# Side-chain replacements in a minibinder against a DUF1566 domain-containing protein

The binder covered a surface of strands and loops on its target, a DUF1566 domain-containing protein from Micrococcaceae. This surface included an exposed tryptophan on a strand, a loop bearing leucine and phenylalanine, and several acidic side chains in and around a short helix. The binder was an 82-residue, three-helix minibinder.

Target sequence: MTNIQIARVIELKPTRLADGLPEERCVRTEEARAALPAGTITIGADDCCAVATGDGTFTDTGLAGSFPADESVVLPAYIVAGPGLPALIPGQNTVLHSQHEADQARDEFYAVDANGALFSWWSDEESSGTFRWVTAGQSEPAQPAFPVIAWC

Starting binder sequence: SRLFDRLFDIQRPHIGFGDRSLERYVEWIMKRLERRFAVRKGLDPDDLDLDEDEEDEMEEIFDRRIDAIDRGVREEIRRRNQ

Computed backbone of the complex, before any changes:
């Protein structure tokens, strides 16, 4: 039996740019936030994830619809992934290559799939006693494209 | 609370969780919205003590967010039924 240890949730402090965080991944102004291209995944100063739609609005896992930038991303924010930017979580990244590996995880986690889409792996104790994927911006069950970069 | 119950009812047909798991998920969403409000106001998110005006403002923000979620869910359900 092999237990995959998902990286601990990394509390991003976007103001910690000098600690090895790439400056190109920091979002400090309303103008930069509004200009984020579709598919950009951010973590705001409130530790919340959001995914840019490309028109100045954002989505999140498990929520249908899109939302204004100032309601979605608290500045300063950090870009986890986006067009031309591979997923990067400060600290340690866990790569899961298949659903079988994801099934070994014992905790809920966030993940960016091979297509750059944001998911969360969330427990559903009452339905099946197992975990399920929850995606950003839509309600229907979805499977990520492996490999995924996971963190919790 | 009224806001919790509203969001719970909107999400139930959408996300497909069992009720206990859905309660935890809605609580997590509400807590993150509260944290966001606190950070924006320069308040301590780990020791939040809102006055009446601040609570009213926060409820208005939450209602607007829940309205947007409701619209998204209804649009998605409509799309699925075609």
């Amino acid at each position: 039996m092999t237990n995959i240890q998902i990286a601990r949730v990394i509390e991003l402090k976007p103001t910690r740019l000098a600690d090895g965080l790439p400056e190109e991944r920091c979002v400090r102004t309303e103008e930069a936030r509004a200009a984020l291209p579709a598919g950009t995944i951010t973590i705001g100063a409130d530790d919340c994830c959001a995914v840019a739609t490309g028109d100045g609005t954002f989505t999140d896992t498990g929520l249908a619809g899109s939302f204004p930038a100032d309601e979605s991303v608290v500045l300063p924010a950090y870009i986890v992934a986006g067009p031309g930017l591979p997923a990067l979580i400060p600290g340690q990244n866990t790569v899961l290559h298949s659903q079988h590996e994801a099934d070994q995880a014992r905790d809920e986690f966030y993940a960016v799939d091979a297509n750059g889409a944001l998911f969360s792996w969330w427990s559903d104790e009452e339905s099946s006693g197992t975990f399920r994927w929850v995606t950003a911006g839509q309600s229907e069950p979805a499977q990520p494209a492996f490999p995924v970069i996971a963190w919790c | 609370s009224r806001l919790f119950d509203r969001l719970f009812d909107i999400q139930r047909p959408h996300i497909g969780f069992g009720d206990r798991s859905l309660e935890r998920y809605v609580e997590w969403i509400m807590k993150r919205l509260e944290r966001r409000f606190a950070v924006r106001k320069g308040l301590d998110p780990d020791d939040l003590d809102l006055d009446e005006d601040e609570e009213d403002e926060m409820e208005e923000i939450f209602d607007r967010r829940i309205d947007a979620i409701d619209r998204g869910v209804r649009e998605e359900i409509r799309r699925r039924n075609q």

Every structure and effect reported here came from computational prediction of the interface, not from measurement. Each variant was built on, and compared with, the best design so far, termed the template.

## 1. Positions 20 and 39

The first variant changed R to W at position 20 and V to Y at position 39, both in helix 2. R20 had formed a salt bridge with target E126, and V39 had rested against target D46. I would call the pair neutral for predicted binding, and the template was kept.

In a shifted pose, W20 lay against target W122 and R132, while Y39 stayed on target D46. New aromatic packing may have offset the lost salt bridge.

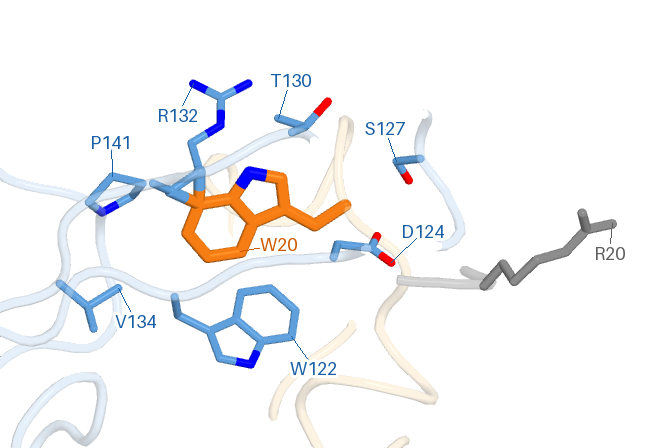
R to W at position 20 near target W122 and R132, with the old binder laid onto the new pose, the old side chain gray, the new one orange and target residues blue. Dashes in these pictures mark polar contacts in a single prediction; a bond that most other predictions lack is treated as absent in the text.

## 2. Positions 17 and 71

F to V at position 17 was combined with R to P at position 71. F17, in a loop, had touched target W122, D124 and R132, whereas R71 in helix 3 had no steady partner. Predicted binding after these replacements was sharply reduced, and neither was retained.

The variant could not be placed reliably on the target. Valine offers less surface than an aromatic ring and proline disrupts helices, so either could have been responsible.

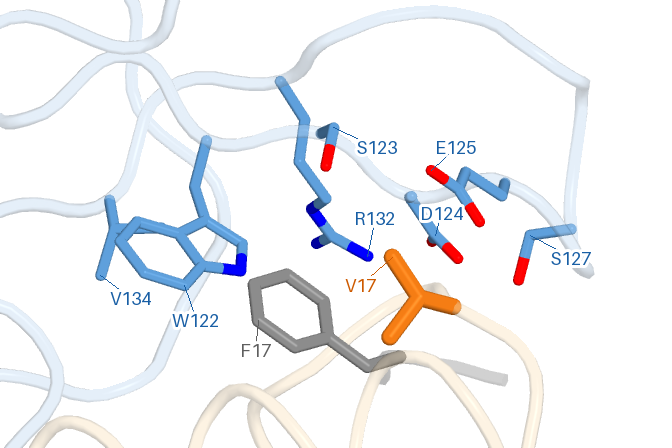
F to V at position 17 near target W122, D124 and R132, with the variant laid onto the earlier pose.

## 3. Positions 15 and 65

This variant changed I to V at position 15 in helix 1 and R to I at position 65 in helix 3. The I15 backbone had hydrogen-bonded to target R132, while R65 had lain against target F67 and bonded to the backbone of target E71. The variant was annotated as strongly affinity-enhancing in the prediction and became the template.

V15 met target S139, but I65 only grazed its neighbours. Elsewhere, binder Y25 reached target V134, W28 reached target S120, and R32 bonded to the backbone of target T61. Better seating of helix 2 may explain the gain, which could not be assigned to either replacement alone.

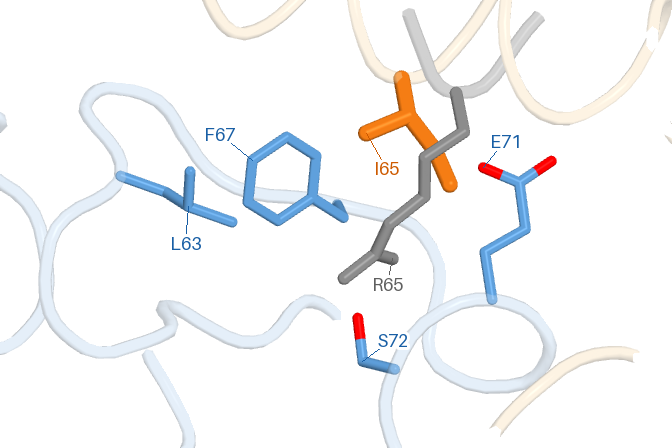
R to I at position 65 beside target L63, F67 and E71.

## 4. Positions 32 and 80

R to A at position 32 accompanied R to N at position 80. R32 in helix 2 had touched target C48, paired with target D60 and hydrogen-bonded to target T61; R80 in helix 3 had paired with target E140. I would call this a heavy loss for predicted binding, and the template stood.

No dependable pose emerged. Removing positive charges that faced acidic residues was a plausible cause.

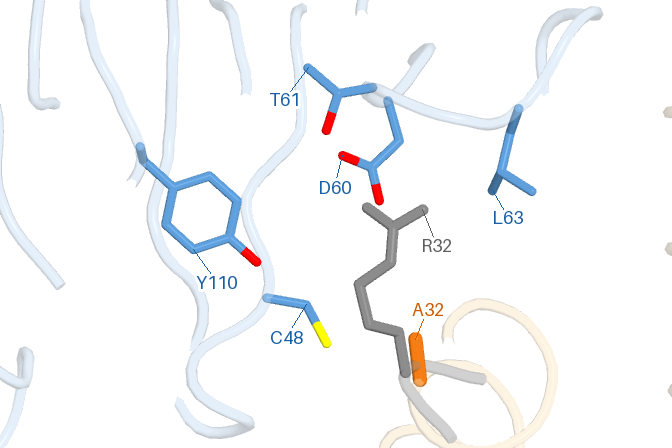
R to A at position 32 beside target C48, D60 and T61.

## 5. Positions 28 and 69

The replacements were W to F at position 28 in helix 2 and I to K at position 69 in helix 3. W28 had covered target S120, W122 and V134, and I69 had sat against target L63 and F67. Modelled binding afterwards was greatly reduced, so the variant was discarded.

Its placement was uncertain. The smaller ring may have covered the strands poorly, or lysine may have brought charge onto a nonpolar patch.

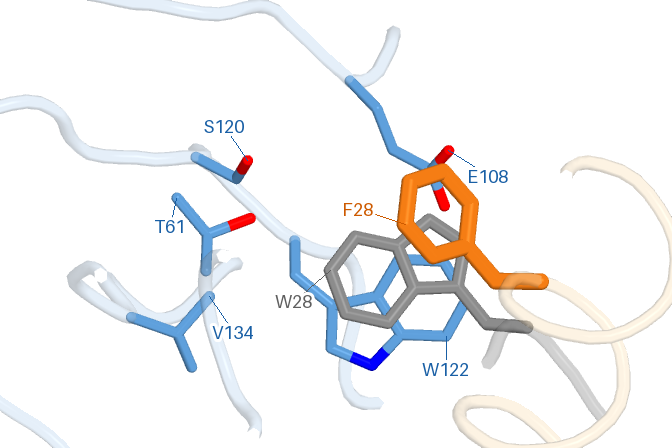
W to F at position 28 near target S120, W122 and V134.

## 6. Positions 36 and 80

R to N at position 36 was paired with R to I at position 80. From helix 2, R36 had formed salt bridges with target D46 and D60 and bonded to the backbone of target E71 and S72; R80 had paired with target E140. The variant was classed as strongly affinity-lowering in the prediction and set aside.

The pose shifted. N36 reached only target E71 and V74, and I80 had no stable contact. The loss of salt bridges, which neutral side chains cannot form, probably contributed.

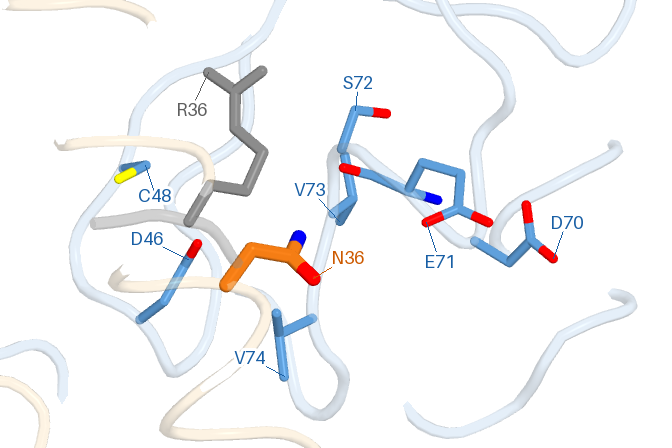
R to N at position 36 near target D46, E71, S72 and V74.

## 7. Positions 76 and 80

Helix 3 received E to K at position 76 and R to N at position 80. E76 had skimmed target G137, Q138 and E140, the last being the partner of R80. I would count this a large loss for expected binding, and the template was unchanged.

K76 only brushed target G137, and N80 found no lasting partner. The missing salt bridge was a likely cause, since every variant lacking R80 fared badly, although none isolated its removal.

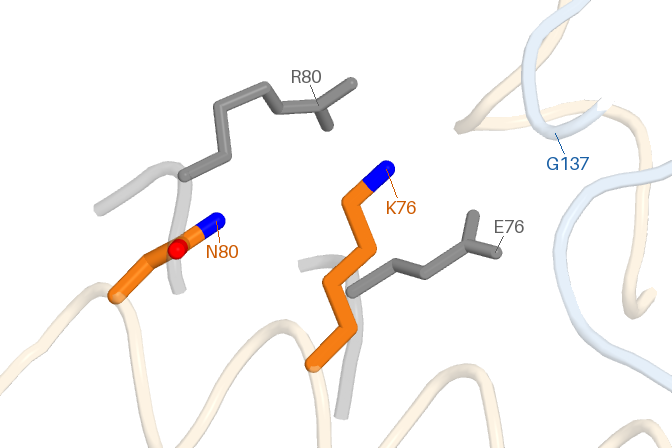
E to K at position 76 and R to N at position 80 with target G137, the old binder laid onto the new pose.

## 8. Positions 29 and 76

I to V at position 29 came with E to Q at position 76. I29 in helix 2 had touched target L63, while E76 had only slight contact with target G137, Q138 and E140. Computed binding after the replacements was essentially unchanged, and they were not carried forward.

V29 still reached target L63. Q76 bonded to the backbone of target G137 and leaned on target Q138. Both replacements were conservative, and the added contacts apparently brought little net benefit.

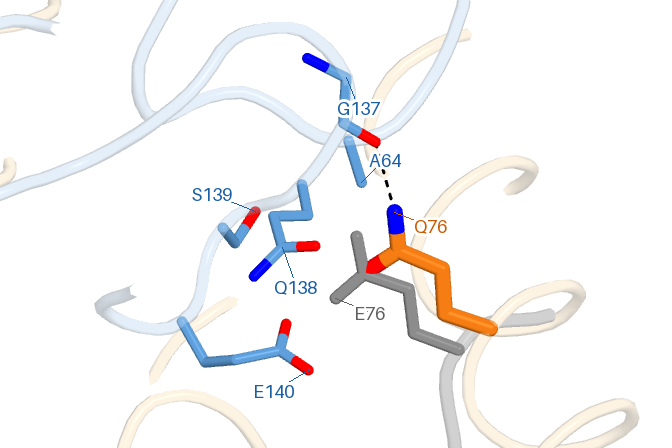
E to Q at position 76 beside target G137, Q138 and E140.

## 9. Positions 20 and 69

This variant changed R to E at position 20 and I to F at position 69. R20 had no steady contact in this template, and I69 adjoined target L63 and F67. The prediction marked the variant as strongly affinity-lowering, and it was dropped.

E20 remained unengaged, while F69 kept the old contacts and added target A64. The contacts did not explain the loss, though repulsion from the acidic surface or an ill-fitting ring was possible.

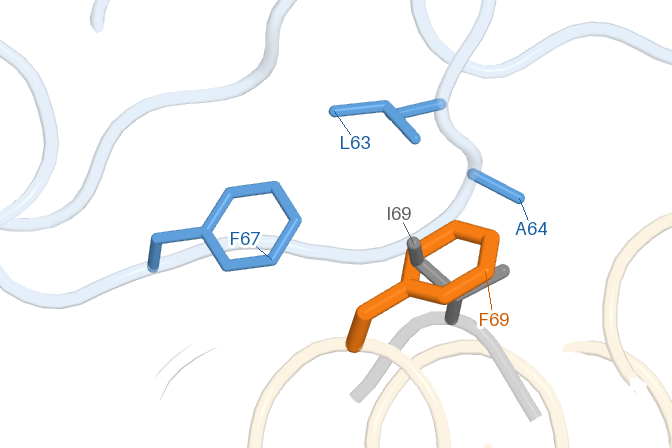
I to F at position 69 beside target L63, A64 and F67.

## 10. Positions 32 and 36

R to K at position 32 was combined with R to I at position 36. Both arginines had paired with target D60; R32 also engaged target C48 and T61, and R36 target D46, E71, S72 and V74. I would call the combination a major loss for predicted binding, and the template remained.

K32 preserved the bonds to target D60 and T61, but I36 merely rested on target E71. This suggested, without proving, that losing R36 was the more costly change.

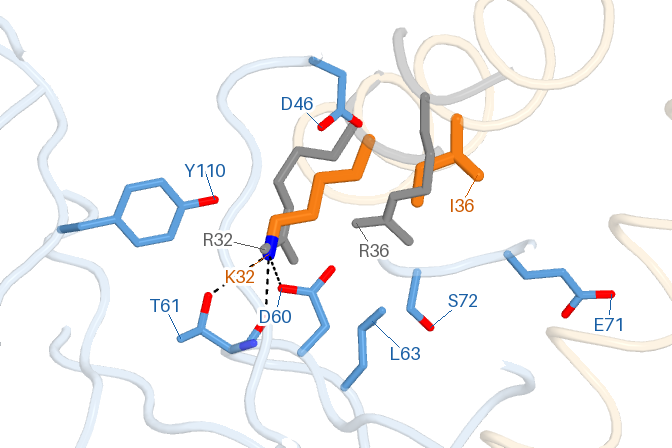
R to I at position 36 and R to K at position 32 near target D46, D60, T61 and E71.

## 11. Positions 21 and 69

S to W at position 21 accompanied I to M at position 69. S21 in helix 2 had hydrogen-bonded to target D124, and I69 had contacted target L63 and F67. Expected binding afterwards was much reduced, and neither replacement was kept.

W21 spread across target W122 to D124 and T130 to R132, and M69 retained its partners. However, binder R36 lost its salt bridge to target D60, and R32 its bond to the backbone of target T61. The bulky indole may have unseated helix 2, though methionine could also have contributed.

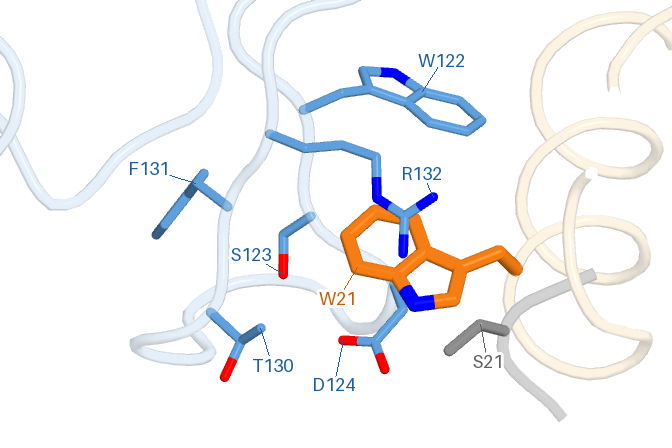
S to W at position 21 near target W122, D124 and R132.

## 12. Positions 17 and 68

The replacements were F to Y at position 17 and A to T at position 68. F17 had lain against target W122 and R132, and A68 in helix 3 against target F67. This variant was annotated as affinity-enhancing in the prediction and became the template.

Those contacts persisted, with Y17 adding target P141 and T68 adding target G65. Modest enlargement at either site may have extended the existing fit.

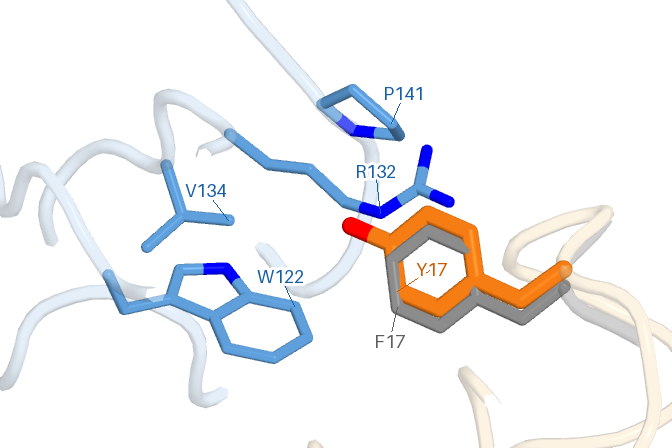
F to Y at position 17 beside target W122, R132 and P141.

## 13. Position 14

The sole replacement was H to V at position 14 in helix 1, where histidine had touched target E140. I would call it a winner for predicted binding, and it was carried into the template.

V14 settled against target S139. Binder V15 moved to target P141, and E76 gained a bond to the backbone of target E140. The compact, nonpolar side chain probably let the binder fit this target loop better.

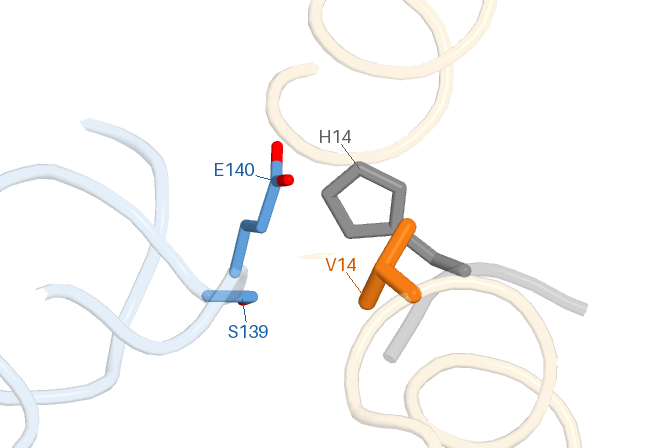
H to V at position 14 beside target S139 and E140.

## 14. Position 40

This variant changed only R to I at position 40 in helix 2. R40 had held target D70 through a salt bridge and a backbone hydrogen bond. Modelled binding after the replacement was sharply reduced, so arginine stayed.

I40 scarcely reached target D70, and distant contacts made by binder V14 and V15 also disappeared. The arginine therefore appeared to anchor the wider interface.

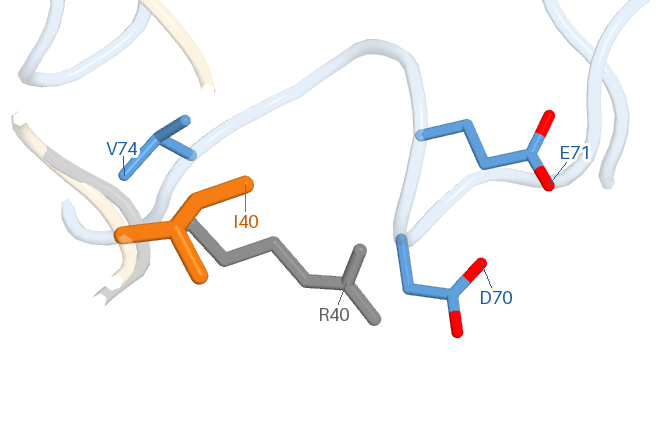
R to I at position 40 near target D70, E71 and V74.

## 15. Positions 24 and 25

Helix 2 received R to N at position 24 and Y to D at position 25. R24 had grazed target W122 and D124, whereas Y25 had covered target W122 and V134 and bonded to the backbone of target G62. The variant was predicted to be affinity-lowering and was not adopted.

N24 made little contact. D25 still touched target W122 and formed a salt bridge with target R132, but binder Y17 lost its packing against target W122. The new charge pair seemingly did not repay the lost aromatic contact.

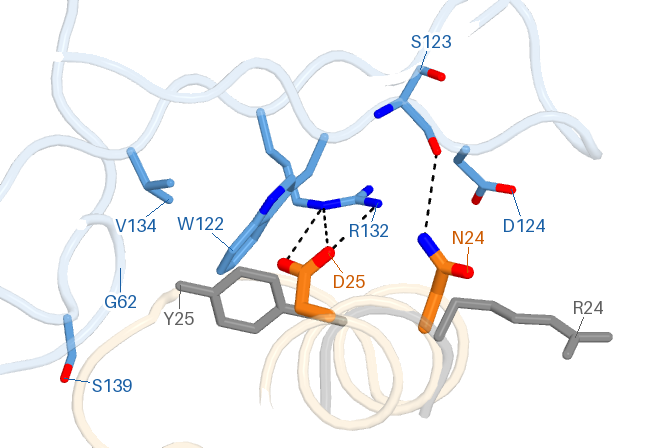
Y to D at position 25 and R to N at position 24 near target G62, W122, R132 and V134.

## 16. Positions 36 and 69

R to Y at position 36 was joined by I to T at position 69. R36 had engaged target D46, D60, E71 and S72, and I69 target L63 and F67. I would call this a severe loss for predicted binding, and the template was retained.

No reliable pose was obtained. Tyrosine lacks arginine's charge, and threonine is smaller and more polar than isoleucine, so both sites may have suffered.

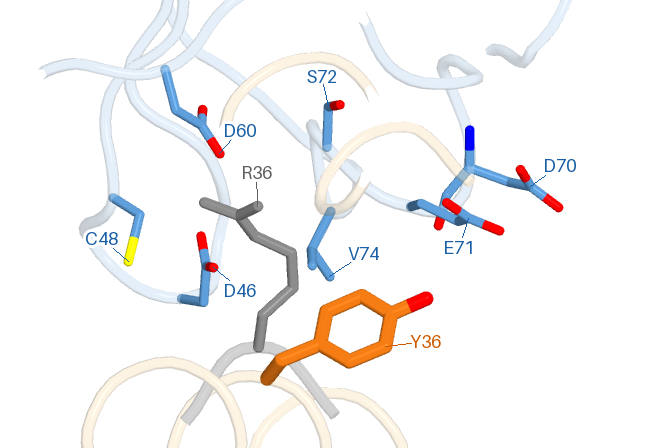
R to Y at position 36 near target D46, D60, E71 and S72, with the variant laid onto the earlier pose.

## The final design and the target's preferences

Variant 13 was the best design, with far better predicted binding than the start. It carried H to V at position 14, I to V at position 15, F to Y at position 17, R to I at position 65 and A to T at position 68.

Final binder sequence: SRLFDRLFDIQRPVVGYGDRSLERYVEWIMKRLERRFAVRKGLDPDDLDLDEDEEDEMEEIFDRIIDTIDRGVREEIRRRNQ

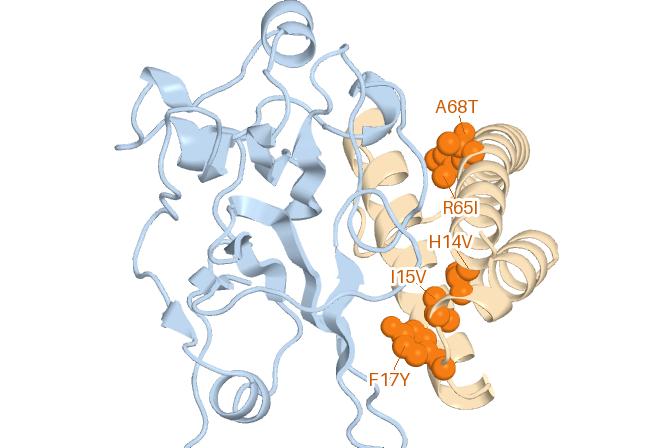
The final complex, with the target pale blue, the binder pale orange and side chains that differ from the start shown as orange spheres.

The predictions favored arginines facing the target's acidic residues: binder R32 and R36 at target D60, R36 also at target D46, R40 at target D70, and R80 at target E140. Of these, only R40 was tested alone. They also favored aromatic side chains at binder positions 17, 25 and 28 around target W122, valines at 14 and 15 against target S139 and P141, and the β-branched binder residues I65, T68 and I69 over target F67.

The predictions argued against removing those arginines, shrinking the aromatic residues, replacing I69, or introducing tryptophan at position 21 or proline in helix 3, although most of this evidence came from paired replacements. Extra contacts alone did not ensure a gain. The favored designs adjusted the packing around helix 2 while leaving its charged and aromatic residues in place.